# Reading a minibinder's interface with thiamine pyrimidine synthase

The target, thiamine pyrimidine synthase from Actinomycetota: MSTLSDRRAFLRRGVGLAAFGLAVPTVLSACSDDDSDTATTSTGSAATTGPADYGDISFRLSYTQGVAFAGTYIAVSDGLYGKQGFGDVTLIPGGPSATPSPTDVGTGKAFLGVASTPDQVAAARLNNGAKVKIVGALYQKNSYAITSLTSAPISRPADMVGRKIGVQAVNTTVWEAFLAAAGIDADDVTAVPVQYDPTPLTTGEVDGWFSYVTNEPITLAAKGHQVTTMLLADNGYPLVAQVYIAQDSSISDRREELKAALKAEISGWVTQATTPSRGVDLTLQTYAKDAGLNKDVVTKVADVQNGLILTAGTRTAGLLTVSDALVDTNIRTLAASGYEIDAADLFDLSLLDEIYQESPELISGLPAVPAS

The starting minibinder, 72 residues long: SEDEDEEAMYQRILKLVREAYGDDAEELAENLKRFFNYYMEHKKEMDQNQRWNVLYQMEQFEDSLEAKARGR

The two are predicted to dock like this:
């Protein structure tokens, strides 16, 4: 078999590929009915109260409806956009037939949105001339992981040498980028083509499984398997995920309105961090009610997701913030993946600096970081 | 229909694999075909979370291939 040689050929042909959007949970559950879920019943329009009146707002989700957007659901349902001076909030979902999120924000179809990964935004900017920037990152780490049995753990990239790793065809670009970033020669690891069912890991046909930390580890543990994960984000592939994006012109010309929308979103995610059942219930009962979601699965995904959102860093600096060091590592990782872009062309985090200076209670309201 | 949308996504991805990998695309295209055919054959046995995960991964792969096909 020349499968490893072919994977090296893939790397040599100029891997410039986006990491997968990491934090889109395995339970982006609104797969079944997102187009119908834009029901106008989300007209939680507050009467214009307080000093600002920004009118209605459209918000673009990175994908179909699900618990990945629990903080946004709280912000809408609990009137947090209304407190910031907005009227009706329209959520625009993504999905297999949807226009890419950076396009919808860049053309003004949505004022604010979420892209799954920073490389999606970089590609839109570099290749399509989209005038959008990342204004915050919900997930501080992407959710890509290598899952292994605790009896024969893979805890660092070097542990993969001489081992068999199940890799789905659709994850090939991330896998190739990860090996390069971790300094692992593709010939030293056997990448086994697999499907979605992780049974080959539990039978020992493979030693590791290319996973989303919000998916296979949860389902395998629910079936009684003792598994552990190695996050790619901790091991050479440190992209953030679920990134908030806005137009360049909104950042300069509608700055207070954009800050108000971000404050609403942050407030919703603070509530999700403190009272996760609120966002889980809203997902199941209101925003993705027709998706046939399992409450136990959604609850576990929300727990795992919270660990990507609320870290020691964001507990100190506030949700959505990205440290200068993390920006630098993201820019370097993007460059290694073929996206040559300056930090100032991709990120503008100055709105968050202003928000947290104005509203430090959004930090002090956060719970303690959960023990790992 | 959903089947038509999913098939269309697969065909877009297959085209992008061939554009991005050129002469080296054949093994990846065959692995992708097996992955998609397995999904289509077994999707009625999957819960909606499992189907969502497969389709989301395909969409992210499409995005990454679009970037790769355009180059830097």
């Amino acid at each position: 078999m020349s499968t490893l040689s072919d994977r090296r050929a893939f790397l040599r042909r100029g891997v410039g590929l986006a990491a997968f959007g990491l934090a889109v949970p395995t339970v982006l559950s609104a797969c079944s009915d997102d187009d119908s879920d834009t029901a106008t019943t989300s007209t939680g329009s507050a009467a214009t109260t307080g000093p600002a009146d920004y009118g209605d707002i459209s918000f673009r989700l990175s994908y179909t409806q699900g618990v990945a957007f629990a903080g946004t659901y709280i912000a809408v349902s609990d009137g947090l956009y209304g407190k910031q001076g907005f009227g009706d909030v329209t959520l625009i979902p993504g999905g297999p037939s949807a226009t890419p999120s950076p396009t919808d924000v860049g053309t003004g179809k949505a004022f604010l949105g979420v892209a799954s990964t920073p490389d999606q935004v970089a590609a839109a900017r570099l290749n399509n001339g989209a005038k959008v920037k990342i204004v915050g990152a919900l997930y501080q780490k992407n959710s890509y992981a290598i899952t292994s049995l605790t009896s024969a753990p893979i805890s660092r990239p070097a542990d993969m040498v001489g081992r068999k790793i199940g890799v789905q065809a659709v994850n090939t670009t991330v896998w190739e980028a990860f090996l390069a970033a971790a300094g692992i020669d593709a010939d030293d690891v056997t990448a086994v083509p697999v499907q979605y069912d992780p049974t080959p890991l539990t039978t020992g046909e493979v030693d590791g499984w290319f996973s989303y930390v919000t998916n296979e580890p949860i389902t395998l543990a629910a079936k009684g398997h003792q598994v552990t994960t190695m996050l790619l984000a901790d091991n050479g592939y440190p992209l953030v995920a679920q990134v908030y994006i806005a137009q360049d012109s909104s950042i300069s010309d509608r700055r207070e309105e954009l800050k108000a929308a971000l404050k609403a979103e942050i407030s919703g995610w603070v509530t999700q961090a403190t009272t996760p059942s609120r966002g889980v219930d809203l997902t199941l009962q209101t925003y993705a009610k027709d998706a046939g979601l399992n409450k136990d699965v959604v609850t576990k995904v929300a727990d795992v997701q919270n660990g990507l959102i609320l870290t020691a860093g964001t507990r100190t600096a506030g949700l959505l913030t990205v440290s200068d060091a993390l920006v630098d590592t993201n820019i370097r990782t993007l460059a290694a993946s073929g996206y040559e872009i300056d930090a100032a062309d991709l990120f503008d985090l100055s709105l968050l600096d202003e928000i947290y200076q104005e509203s430090p209670e959004l930090i002090s309201g956060l719970p303690a970081v959960p023990a790992s | 229909s959903e089947d038509e949308d999913e098939e269309a996504m697969y065909q877009r991805i297959l085209k992008l694999v061939r554009e991005a990998y050129g002469d080296d695309a054949e093994e990846l295209a065959e692995n992708l075909k097996r992955f998609f055919n397995y999904y289509m054959e077994h999707k009625k046995e999957m819960d909606q979370n499992q189907r969502w995960n497969v389709l989301y991964q395909m969409e992210q792969f499409e995005d990454s291939l679009e970037a790769k096909a355009r180059g830097r």

The site is built largely from target loops, including Y63, the stretch from Q168 to N171, and the pair Q195 and Y196. The binder meets it with three helices. Nothing here has been made or tested: structures and binding effects alike are computed.

Each mutant carries one replacement in the binder and is compared with the parent, the best design so far.

## Helix 2 and the target's loops

Problem: L28 rests against the target's A169 and T172. What verdict would you give L28→G?

Solution: Very unfavourable; predicted binding drops sharply, and no reliable pose emerges. Glycine probably costs both leucine's packing surface and some helix stability.

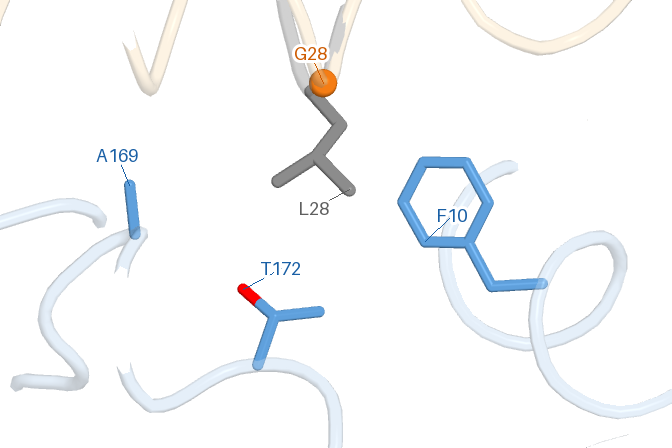
L28→G near target A169 and T172, with the old side chain in gray, the new residue in orange and target residues in blue. Throughout, dashed lines are the polar contacts of just the one model drawn; the text goes by what most predictions agree on, which may be fewer bonds.

Problem: F35 lies against target Q168, V170 and Q195, and its backbone hydrogen-bonds to Q195. Does F35→P sacrifice binding strength?

Solution: Yes, much of the predicted strength goes, along with any convincing pose. Proline removes the aromatic ring and likely distorts the helix, since it cannot donate a backbone hydrogen bond.

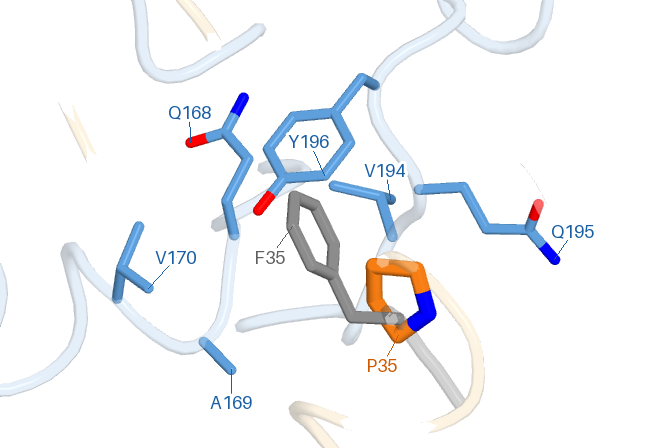
F35→P beside target Q168, V170, Q195 and Y196.

## Along helix 3

Problem: K68 has no consistent contact with the target. What happens to affinity with K68→Q?

Solution: Predicted affinity falls steeply. The binder shifts and Q68 meets target L11, while binder Q57 loses its hydrogen bond to target N171 and binder S64 stops packing against target T173. Those losses may explain the drop, though why the pose moves is unclear.

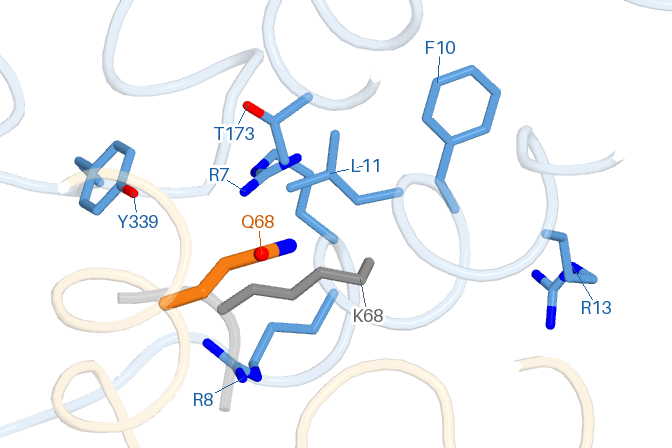
K68→Q with target L11, T173 and Y339.

Problem: Y56 nestles against target Y63 and Y212, hydrogen-bonding to S116 and, through its own backbone, to Y63. How would you judge Y56→H?

Solution: Strongly unfavourable; modelled binding goes down and the placement becomes uncertain. Histidine's smaller, more polar ring may fill this aromatic niche poorly.

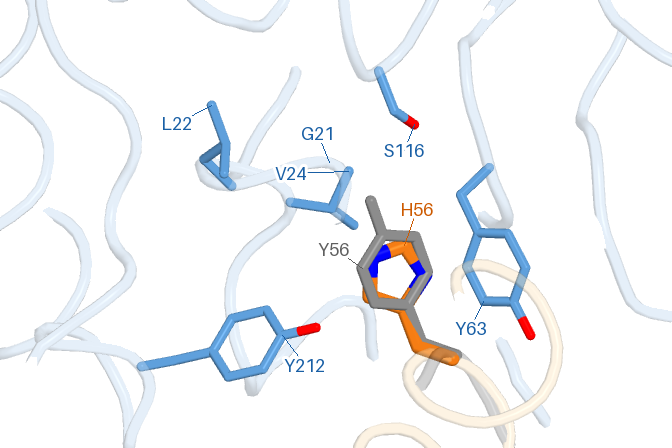
Y56→H among target Y63, S116 and Y212.

Problem: W52 leans on target Y63 and hydrogen-bonds to T64. Does W52→Q cost binding strength?

Solution: Yes, the predicted loss is large, and the binder finds no dependable pose. This parent may rely on the bulky indole to seat the beginning of helix 3.

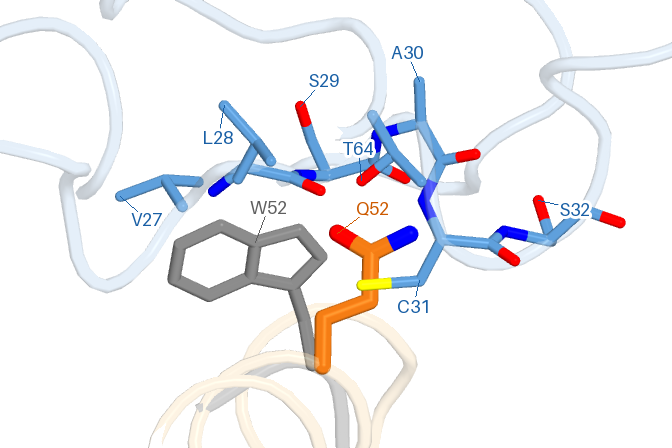
W52→Q near target T64 and the stretch from V27 to S32.

Problem: N49 only grazes target L293 and V297. How does affinity respond to N49→Y?

Solution: Predicted affinity rises, and this mutant becomes the parent. Y49 hydrogen-bonds to the backbone of target T214 and packs against V301. The pose adjusts, parting binder M58 from target V170. Tyrosine's reach seems to supply an anchor, with a ring for the nonpolar surface and a hydroxyl for the backbone.

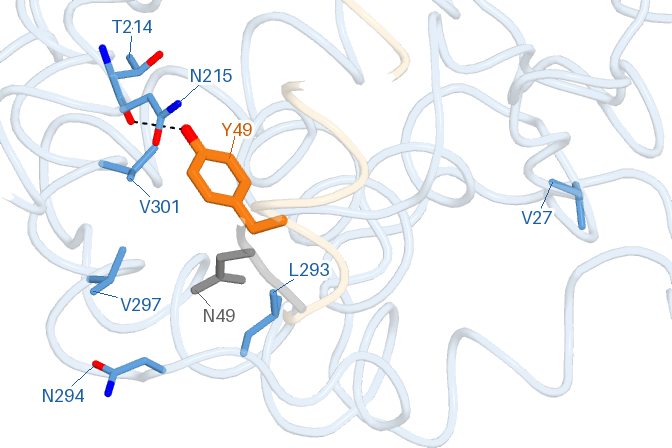
N49→Y with target T214, L293, V297 and V301.

Problem: With Y49 in place, W52 still touches target Y63 but lacks the bond to T64. What is your verdict on W52→Q in this parent?

Solution: Favourable; computed binding goes up, and Q52 is carried forward. It stays against target Y63 and hydrogen-bonds to T64 and the backbone of Q65. Only Y49 distinguishes this mutant from the earlier glutamine one, so its anchoring plausibly lets a smaller polar side chain work here. A replacement's value can depend on its neighbours.

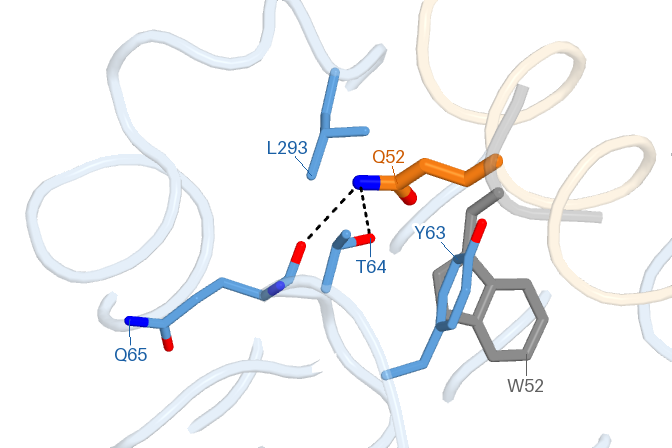
W52→Q beside target Y63, T64 and Q65.

## The flank of helix 2

Problem: R34 just brushes target Q195. Does R34→E give up binding strength?

Solution: Yes, predicted binding is far weaker. E34 holds no steady contact, and the binder moves: its F35, Y49 and N53 lose their packing with target Y196, V301 and N215, respectively. Reversing the charge may upset the electrostatics of an already acidic binder, but the lost local contact alone explains little.

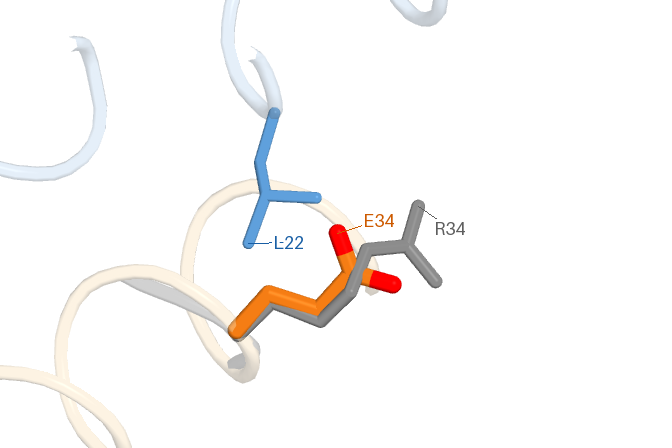
R34→E with target L22.

## The middle of helix 3

Problem: F61 sits against target A169, V170 and T173. What happens to affinity when F61→Y is introduced?

Solution: Computed affinity plunges, leaving no trustworthy pose. The only addition is a hydroxyl, which suggests that this mostly nonpolar patch lacks either room or a bonding partner for it.

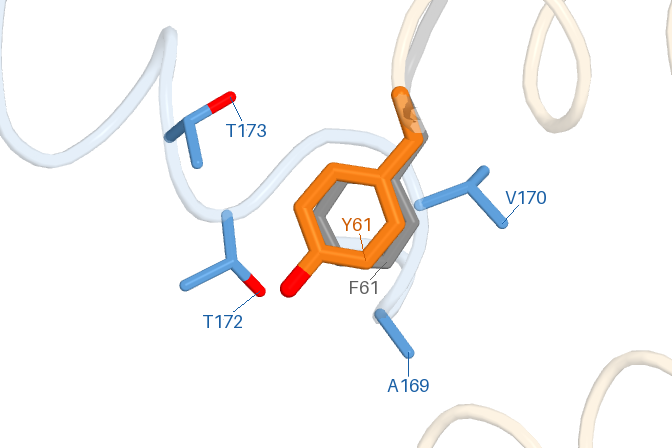
F61→Y beside target A169, V170 and T173.

Problem: E59 packs against target Y63. How would you rate E59→Q?

Solution: Very unfavourable; predicted binding falls a long way, and the pose is unresolved. Glutamine keeps the shape but removes the charge, so charge may matter, although the packing contact does not show why.

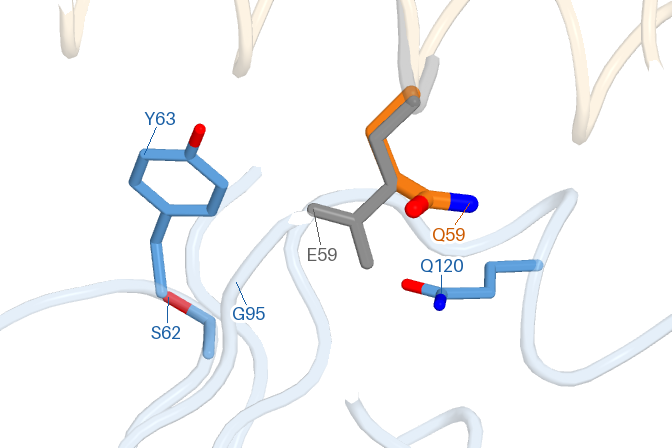
E59→Q near target Y63 and Q120.

Problem: V54 touches target Y196. Is binding strength sacrificed by V54→Y?

Solution: Yes, heavily in the prediction, which yields no settled pose. A tyrosine ring is probably too large for the space that valine occupies.

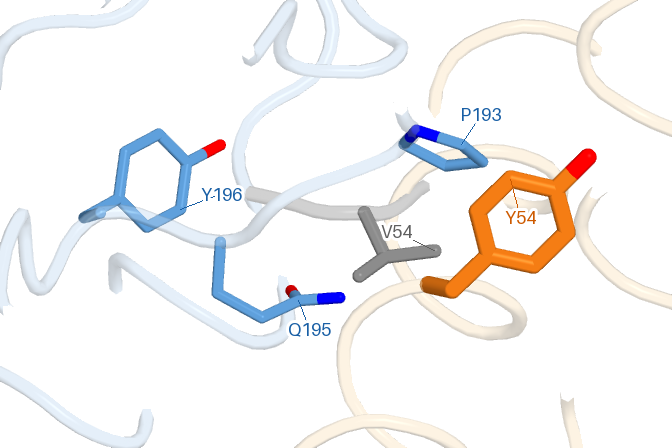
V54→Y with target P193, Q195 and Y196.

## Helix 3 from end to end

Problem: Q48, near the start of the helix, contacts target A291. Where does affinity go with Q48→S?

Solution: Predicted affinity holds about steady, so the parent keeps Q48. Serine maintains the contact with target A291 and adds a hydrogen bond to its backbone. That bond may merely replace one with water, bringing little net gain.

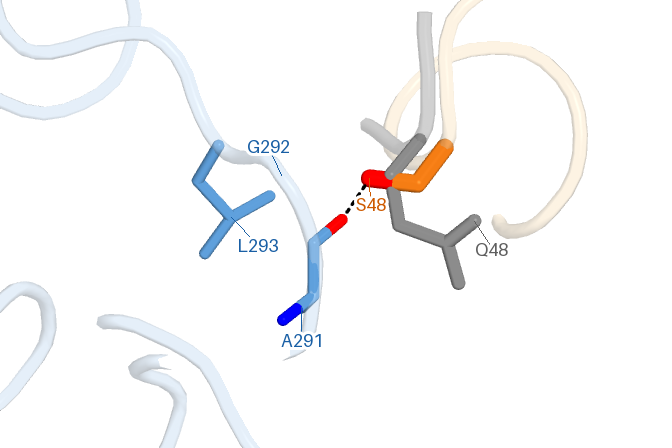
Q48→S beside target A291, G292 and L293.

Problem: D63 both packs against and hydrogen-bonds to target Q120. What verdict does D63→V earn?

Solution: Favourable; modelled binding goes up, and V63 joins the parent. It lies against target D119 and Q120, and its backbone hydrogen-bonds to Y339. Removing a negative charge beside the acidic D119 plausibly eases repulsion.

The pose also shifts. Binder D5 gains a hydrogen bond to target S97, binder Y21 reaches target T173, and the backbone of binder A67 bonds to target Y339. In exchange, binder Q52 loses its bond to target Q65, and binder R70 its packing against target N127.

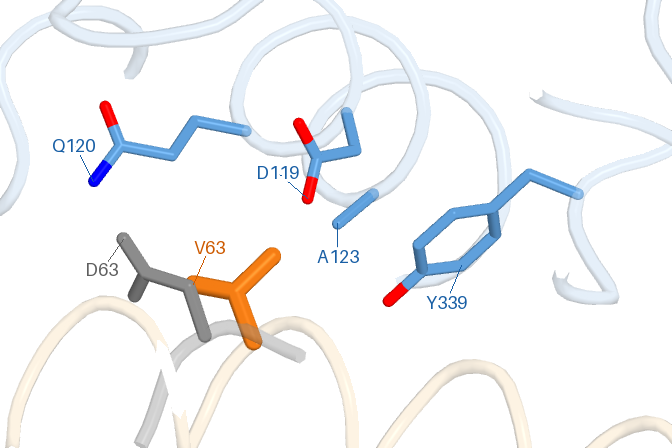
D63→V among target D119, Q120, A123 and Y339.

Problem: Y56 now packs against target Y63, S116 and Y212, with its backbone still bonded to Y63. Does Y56→F sacrifice strength?

Solution: No, predicted strength is roughly preserved, and the parent retains Y56. Phenylalanine makes the same contacts. Together with the histidine result, this suggests that the six-membered ring matters more than the hydroxyl.

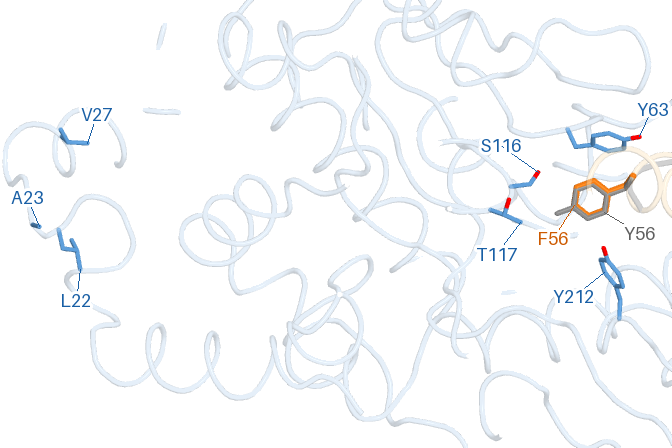
Y56→F among target Y63, S116 and Y212.

Problem: E66 skims target A123, N127 and Y339. What does E66→Y do to affinity?

Solution: Computed affinity is about level, so E66 stays. Tyrosine makes only glancing contact with target N127 and Y339, probably sitting too far out for its ring to help.

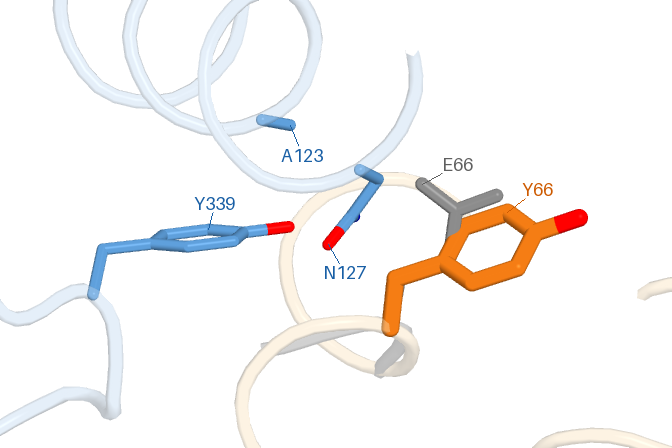
E66→Y near target A123, N127 and Y339.

## The whole interface

The best design of the series combines N49→Y, W52→Q and D63→V. It is predicted to bind far better than the start, with a confidently modelled interface.

Its sequence: SEDEDEEAMYQRILKLVREAYGDDAEELAENLKRFFNYYMEHKKEMDQYQRQNVLYQMEQFEVSLEAKARGR

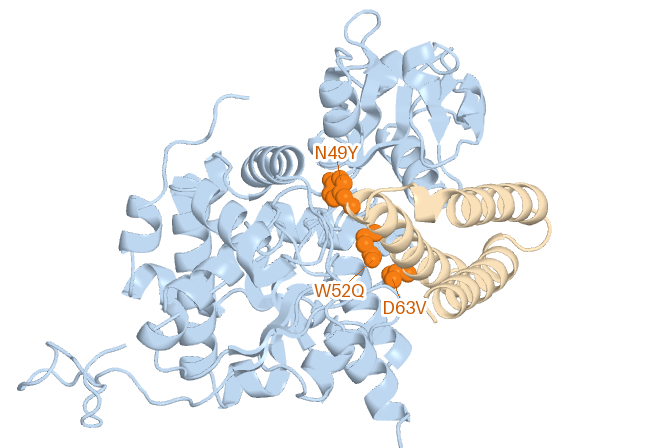
The final complex, with the target in pale blue, the binder in pale orange and binder side chains Y49, Q52 and V63 as orange spheres.

The predictions favor a binder that covers the target's A169 and V170 region with nonpolar L28, F35 and F61, and sets tyrosine or phenylalanine at position 56 against target Y63 and Y212. They also favor a tyrosine at 49 that reaches target T214 and V301, a compact valine at 54 beside target Y196, and valine over aspartate at 63, near target D119. Glutamine at 52 is preferred only with Y49 present. Binder positions 48 and 66 accept the replacements tried, without clear benefit.

The same predictions argue against glycine at 28 or proline at 35, histidine at 56, a bulky ring at 54 and an added hydroxyl at 61. They also favor keeping the binder's charged R34, E59 and K68, even though R34 and K68 hardly meet the target.